# Minibinder substitutions against an Acidobacteriota phosphatase

Target, a low molecular weight phosphatase family protein from Acidobacteriota: MVRLTILFVCIGNSCRSPMAEAIARVLGGTMVDARSAGISPLGWVSEQTIDTLEALGYPSAGLSSKGLDEVDLGGVDIVLSLLGDRGLDHVPHSIGGRRDAWVITDPFGEDDEVYREVARELEHRIRALLSEESDLELFST

Starting minibinder, 68 residues: QRPLTPEELLPIRLRRVFEQLRLMRELSPPSPAAIRRAAVDYIRRVYAEVGLSASEDEAARIFEEGFQ

Here is the predicted structure of the unmutated complex.
């Protein structure tokens, strides 16, 4: 059994990347080790992030706003920028693993509807990612 | 080393807010209304965390005077 470790990166680790971590934790179950960090952490997870996750049925316990120097970087298989390719310029190559990028709307400062739209986009992208990884794992047997 | 006082912590925390806002503008530029709302919220939260308070108007002035 191979556990896939994914590090989601956004700016503050307050909205997008904690949301992605919580969603990936549920959708991947025991096959995924989901982590998140920020380029410039705010120090708290936004209440709207927590409220959105709860409304959609994703536990938010254990989420925190932290920097890349504050998260366990060992064994990371995928570093995923939620800020597009330019966000990867802020992520050290020393972390390892493959690097990928999604352009995810920043919901901070926006209405609850935007938070829900971001959550649904992250669900879609994470399901697709996990499906691709399952196919690759079966093929590599 | 001794804990920092609120007067010492506030400028450190505010600098983080301005760095976040510059990164938002660079990497994920929000609408003008959203960046102002985010800035006011961030600044007010920083004040509260160090045991101080700032009104929306005070936070808006801090943003306008400090953000470039």
């Amino acid at each position: 059994m191979v556990r896939l470790t994914i590090l989601f990166v956004c700016i503050g680790n307050s909205c997008r990347s904690p949301m992605a971590e919580a969603i990936a934790r549920v959708l991947g179950g025991t096959m995924v080790d989901a982590r998140s960090a920020g380029i410039s952490p705010l120090g708290w997870v936004s209440e709207q992030t927590i409220d959105t996750l709860e409304a959609l049925g994703y536990p938010s316990a254990g989420l925190s706003s932290k920097g890349l120097d504050e998260v366990d970087l060992g064994g990371v298989d995928i570093v995923l920028s939620l800020l597009g390719d330019r966000g990867l310029d802020h992520v050290p190559h020393s972390i390892g693993g493959r690097r990928d990028a999604w352009v995810i709307t920043d919901p901070f400062g926006e209405d609850d509807e935007v938070y829900r739209e971001v959550a649904r986009e992250l669900e879609h992208r994470i399901r697709a990612l996990l499906s691709e990884e399952s196919d690759l794992e079966l093929f590599s047997t | 080393q001794r804990p920092l006082t609120p007067e010492e912590l506030l400028p450190i925390r505010l600098r983080r807010v301005f760095e976040q806002l510059r990164l938002m503008r660079e990497l994920s530029p929000p609408s003008p209304a959203a960046i102002r709302r985010a800035a006011v919220d961030y600044i007010r939260r920083v004040y509260a965390e160090v045991g101080l308070s700032a009104s929306e108007d005070e936070a808006a002035r801090i943003f306008e005077e400090g953000f470039q």

The site consists mostly of target loops, which present nonpolar I11, L42, W44 and F108 near charged R16, R86, D106 and E110. The starting binder lays helix 1 against target I11, L42 and R86, and helix 2 against target L42, W44 and F108 through E110.

Every structure and binding outcome here is computed, and nothing has been measured. Each mutant is compared with the parent, the best design up to that point. Residues belong to the binder unless marked as the target's.

## E56S

With E56S, the binder is predicted to rank alongside the parent, which stays in place. Position 56 lies on helix 3, and neither glutamate nor serine makes a lasting contact with the target.

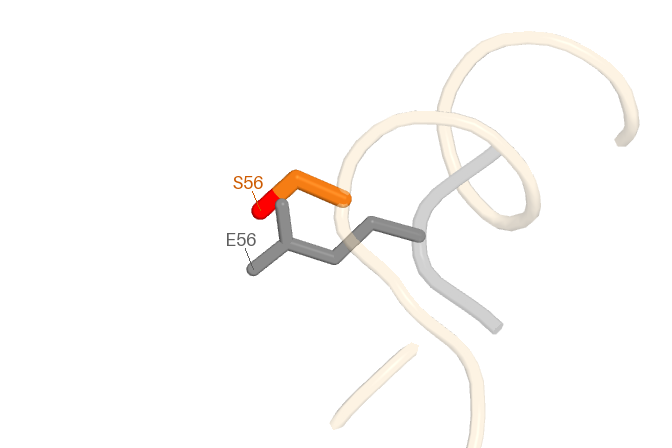
E56S, with no target residue near enough to draw; close-ups show old side chains in gray, new ones in orange and target residues in blue. Here and below, any dashes link polar atoms that lie close in one sampled model; some don't hold up in repeat predictions, and the text doesn't count them.

## Q20L, L23Y, L27D and R45K

For Q20L, L23Y, L27D and R45K together, the model expects binding to fall, and the set is dropped. In the parent, Q20 and L23 cover target I11, L27 lies against target R86, and R45 against target W44. The mutant cannot be placed reliably on the target, so its contacts offer no explanation.

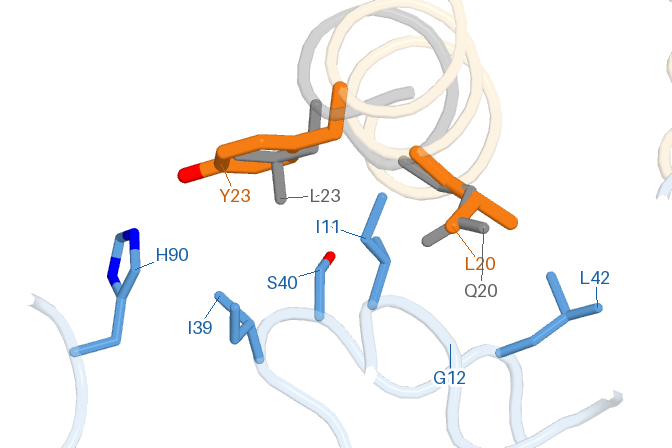
L23Y and Q20L with target I11, G12, I39, S40, L42 and H90.

## A34R and R45H

The A34R/R45H mutant performs better than the parent in the prediction and replaces it. On helix 2, A34 only rests against target E110. Arginine adds a salt bridge to that residue and hydrogen bonds to the backbone of target D106 and F108. H45 keeps the packing on target W44 and adds a hydrogen bond to it. Either substitution, or both, could account for the gain.

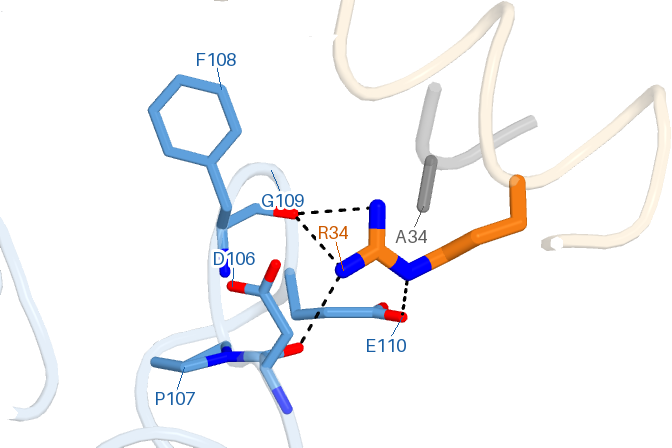
A34R with the target stretch from D106 to E110.

## E49R

E49R matches the parent in computed standing and is not kept. At this helix 2 position, glutamate grazes target W44 and arginine lies more fully against it, to no apparent benefit.

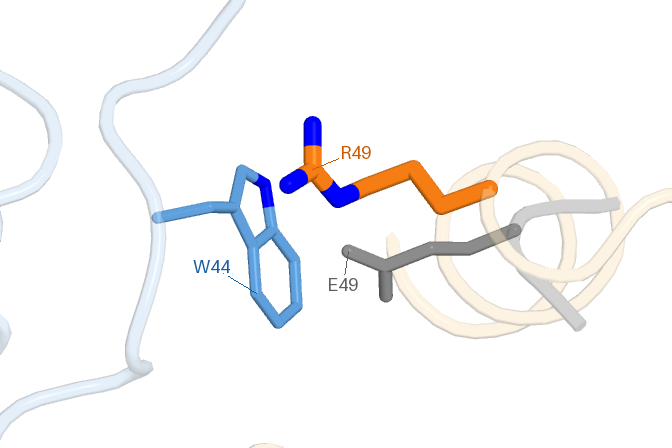
E49R with target W44.

## Y42M

Y42M renders the binder far more potent in the model and becomes the parent. In the outgoing parent, this helix 2 tyrosine packs only on target F108, whereas methionine reaches target L42, W44 and F108 together. A flexible, unbranched nonpolar chain probably fits among them better than a rigid ring. Elsewhere, R34 gains a salt bridge to target D106, while Q20 and M24 lose touch with target F108.

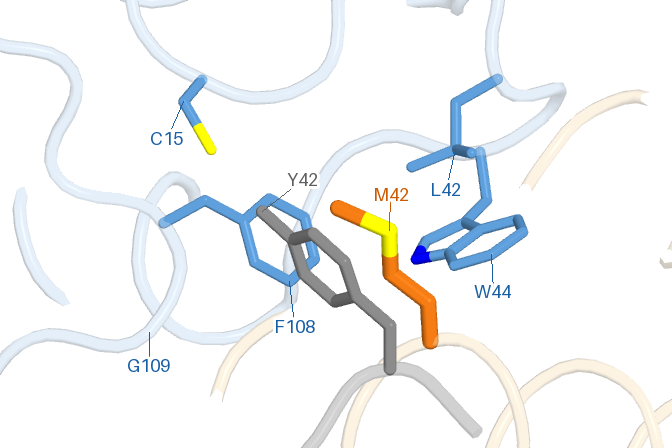
Y42M with target C15, L42, W44, F108 and G109.

## Q20V

With Q20V, the binder is predicted to rank above the parent, and the substitution is carried forward. On helix 1, valine gives up glutamine's hydrogen bond to the backbone of target G12, keeps the packing on target I11 and L42, and adds target S40. A compact nonpolar group seems to suit this spot, even though R37 loses its salt bridge to target E110.

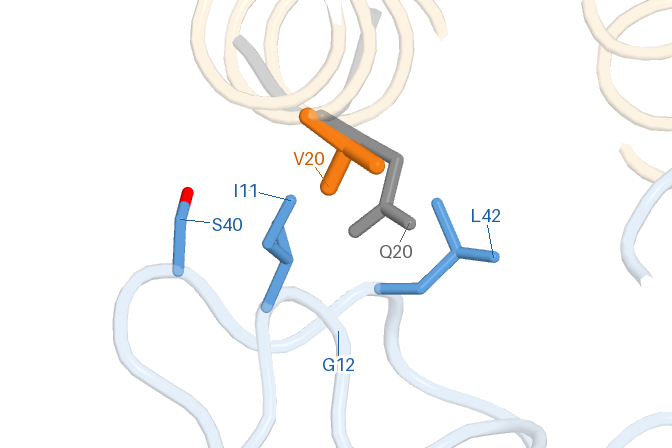
Q20V with target I11, G12, S40 and L42.

## D41L and M42Y

For D41L with M42Y, the model expects binding to fall, so the parent stays. L41 on helix 2 packs against target F108, which aspartate only brushes. Y42 touches the same target residues as methionine, but M24 loses target I11 and L27 loses target H90. The returning tyrosine is the likelier cause, given the large predicted gain when it was removed.

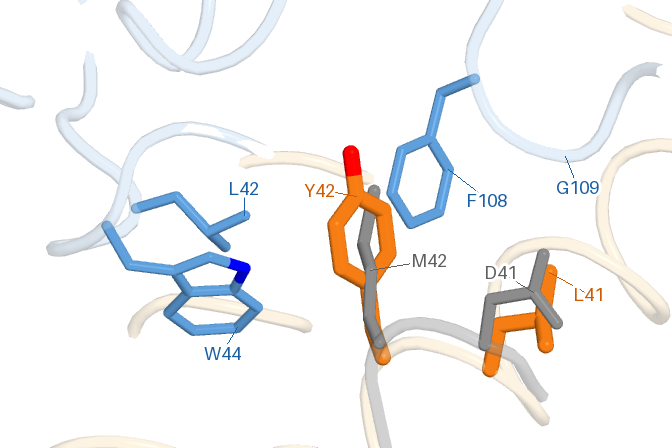
M42Y and D41L with target L42, W44, F108 and G109.

## L23F and M42F

The L23F/M42F mutant performs worse than the parent in the prediction and is discarded. F23 on helix 1 extends leucine's contacts with target I11 and I39 to target S40 and H90, while F42 keeps methionine's partners. One or both rings may fit poorly despite touching as much of the target or more.

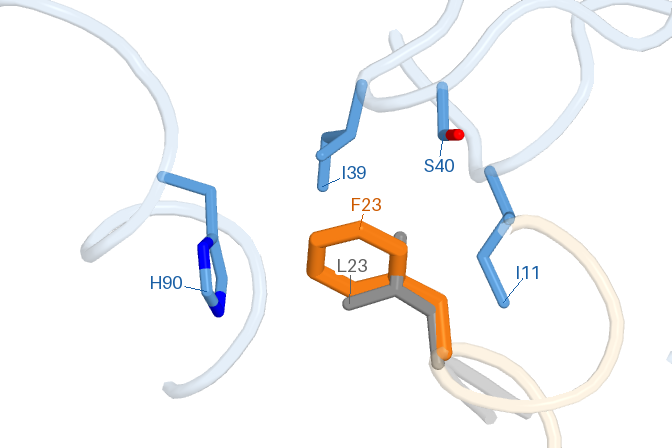
L23F with target I11, I39, S40 and H90.

## A38I and D41L

A38I with D41L outranks the parent in computed standing, and both are kept. Isoleucine offers target F108 more nonpolar surface than alanine, and leucine packs where aspartate hardly reached. Together they plausibly bury the ring better, though their shares cannot be separated. R37 trades its packing on target G109 for a renewed salt bridge to target E110.

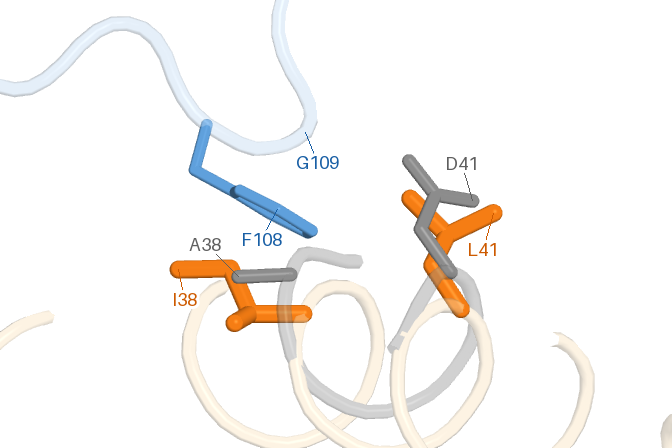
A38I and D41L with target F108 and G109.

## V17N, L27A, M42G and E49V

V17N, L27A, M42G and E49V render the binder far less potent in the model and are dropped. No trustworthy bound arrangement emerges. V17 and E49 only skim the target in the parent, so the likelier causes are the truncations of L27, which covers target I11 and R86, and of M42. Glycine may also destabilize helix 2.

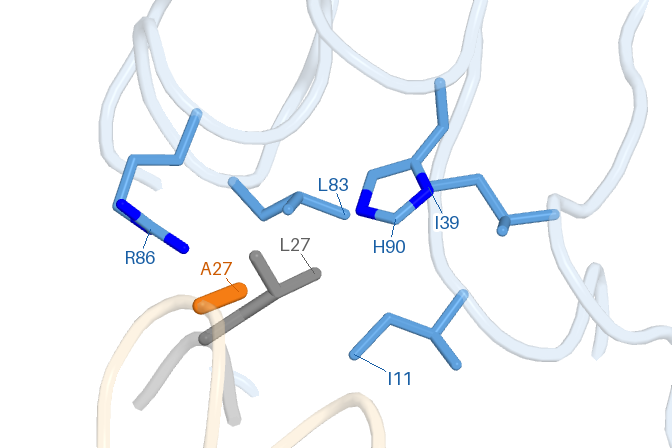
L27A with target I11, I39, L83, R86 and H90.

## M42L

With M42L, the binder is predicted to rank below the parent, so methionine stays. Leucine still meets target L42, W44 and F108, and E19 gains a hydrogen bond to target S40. These contacts do not explain the decline, but the shorter, branched side chain may fill the space less well.

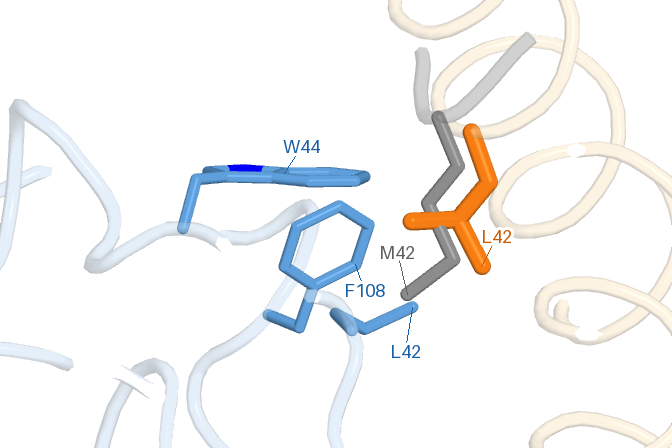
M42L with target L42, W44 and F108.

## V20H, E26Q, M42I and V46F

For V20H, E26Q, M42I and V46F, the model expects binding to fall, and none is retained. H20 swaps packing on target S40 for hydrogen bonding to it, and Q26 loses glutamate's hydrogen bond to target H90. I42 keeps methionine's partners, F46 stays on target W44, and M24 slips off target I11. No single substitution can be blamed.

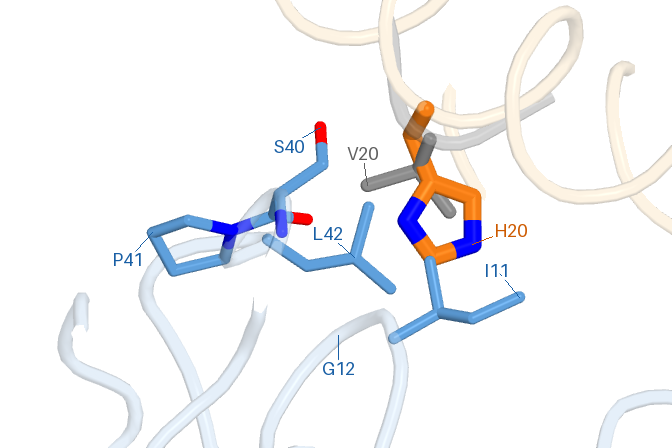
V20H with target I11, G12, S40, P41 and L42.

## L27F and H45A

The L27F/H45A mutant performs worse than the parent in the prediction and is set aside. F27 spreads beyond target I11 and R86 to target I39, L83, G87 and H90, while M24 loses target I11. A45 still touches target W44, but with only a methyl group. Crowding at 27 or thinner packing at 45 could be responsible.

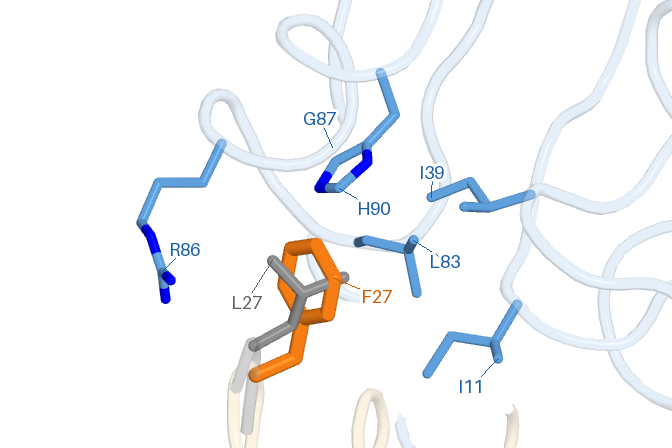
L27F with target I11, I39, L83, R86, G87 and H90.

## M24Q and S28D

M24Q with S28D is level with the parent in computed standing, and the pair is not adopted. On helix 1, glutamine packs on target I11 as methionine does, and neither S28 nor D28 holds a steady contact. R34 gains a salt bridge to target D106 but loses packing on target E110.

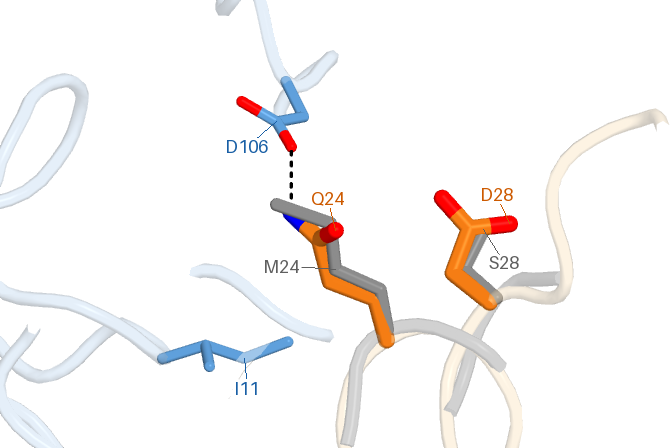
M24Q and S28D with target I11 and D106.

## P29R

P29R renders the binder neither more nor less potent in the model, leaving the parent unchanged. The proline, in the loop after helix 1, has no lasting target contact. Arginine brings a positive charge near target R86 without evident cost, perhaps because it can stay in solvent.

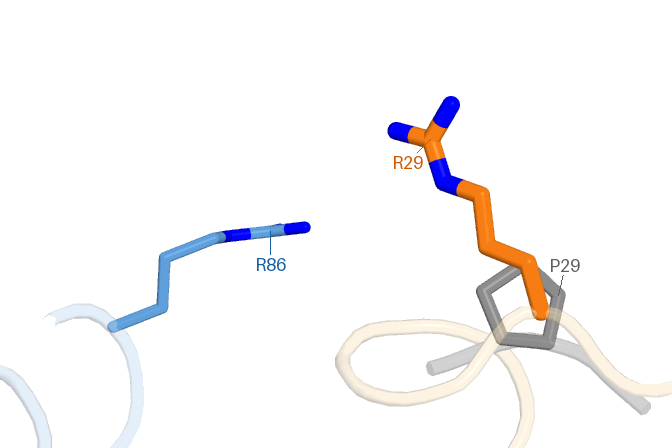
P29R with target R86.

## R34K and L41V

With R34K and L41V, the binder is predicted to rank below the parent, and both are rejected. Lysine keeps the salt bridge to target E110 and the hydrogen bond to the target D106 backbone, but loses the one to the target F108 backbone. Its single amine probably cannot span the loop as arginine's guanidinium does. The smaller V41 still contacts target F108 and may also contribute to the decline.

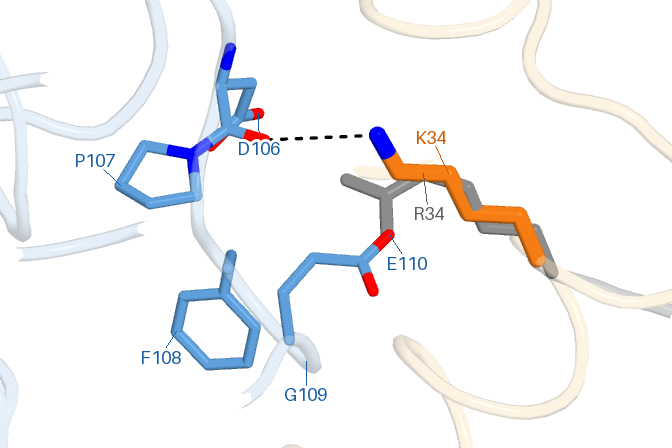
R34K with the target stretch from D106 to E110.

## L27D and M42Y

For L27D with M42Y, the model expects binding to fall sharply, and the parent stands. D27 hardly reaches target I11, L83 or R86, and forms no salt bridge with that arginine. Y42 keeps methionine's partners, while R37 loses its salt bridge to target E110. Lost nonpolar packing at 27 probably compounds tyrosine's poorer fit.

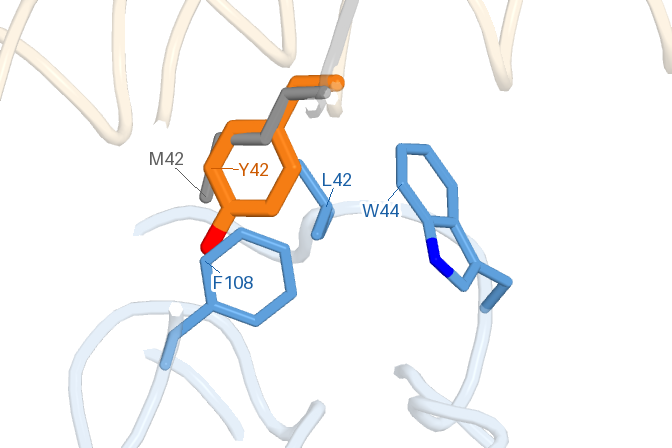
M42Y with target L42, W44 and F108.

## S28D

The S28D mutant performs on par with the parent in the prediction and is not carried forward. Neither side chain engages the target steadily, so the added charge appears to find no partner here.

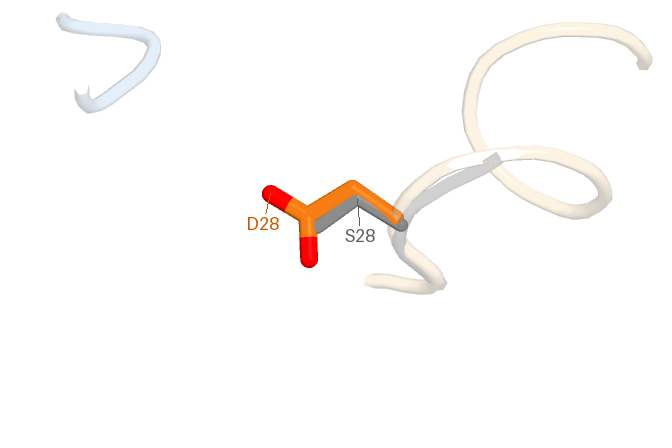
S28D, with no target residue near enough to draw.

## R16Q, M24Q, S28D and P29R

The combination of R16Q, M24Q, S28D and P29R exceeds the parent in computed standing and takes its place. On helix 1, R16 skims target P41, L42 and G43, whereas Q16 just brushes target S40. Q24 stays on target I11 and now hydrogen bonds to target D106. D28 forms a salt bridge with target R16, although it sits near like-charged target D106, and R29 again approaches target R86. Elsewhere, R13 gains a hydrogen bond to the target L42 backbone, L27 reaches target G87, and R34 pairs with target D106.

M24Q, S28D and P29R made no predicted difference in smaller sets. R16Q may let helix 1 settle differently, but it is never tested alone, and the gain could need the combination.

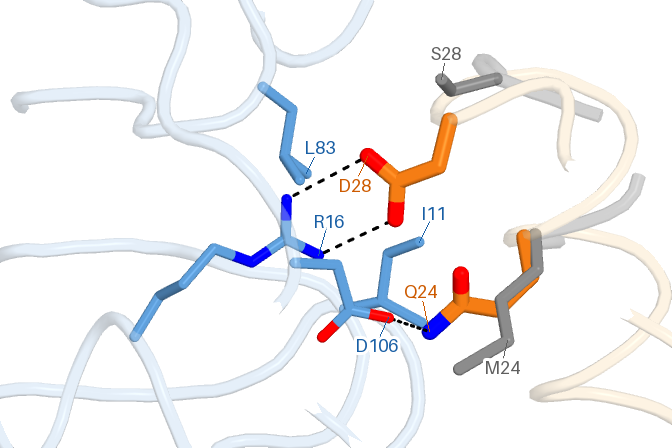
M24Q and S28D with target I11, R16, L83 and D106.

## Final design

The best design overall carries R16Q, Q20V, M24Q, S28D, P29R, A34R, A38I, D41L, Y42M and R45H. It is predicted to bind far better than the start, with a confidently modelled interface.

Final sequence: QRPLTPEELLPIRLRQVFEVLRLQRELDRPSPARIRRIAVLMIRHVYAEVGLSASEDEAARIFEEGFQ

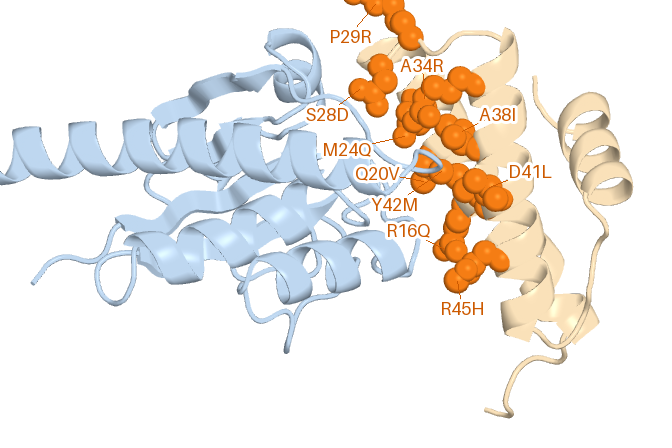
The final complex, with the target in pale blue, the binder in pale orange and side chains that differ from the start as orange spheres.

## What the target favors

The predictions favor a nonpolar core of well-fitted side chains. The clearest preference is methionine at binder position 42, among target L42, W44 and F108. On helix 1, compact V20 and the leucines at 23 and 27 cover target I11 and its surroundings. On helix 2, I38 and L41 cover target F108, while H45 and V46 lie against target W44.

Around that core, the predictions favor arginine at 34, which can engage both the backbone and the acidic side chains of the target's D106–E110 loop, with R37 also pairing with target E110. Q24 and D28 reach target D106 and R16, respectively, but help only as part of a larger set, if at all. The substitutions tried at 49 and 56 make little difference on their own.

The predictions argue against tyrosine or leucine at 42. Other replacements there, rings at 23 or 27, aspartate or alanine at 27, and lysine at 34 also appear only in weaker-ranked mutants, though always alongside other substitutions. Touching more target residues does not by itself improve predicted binding.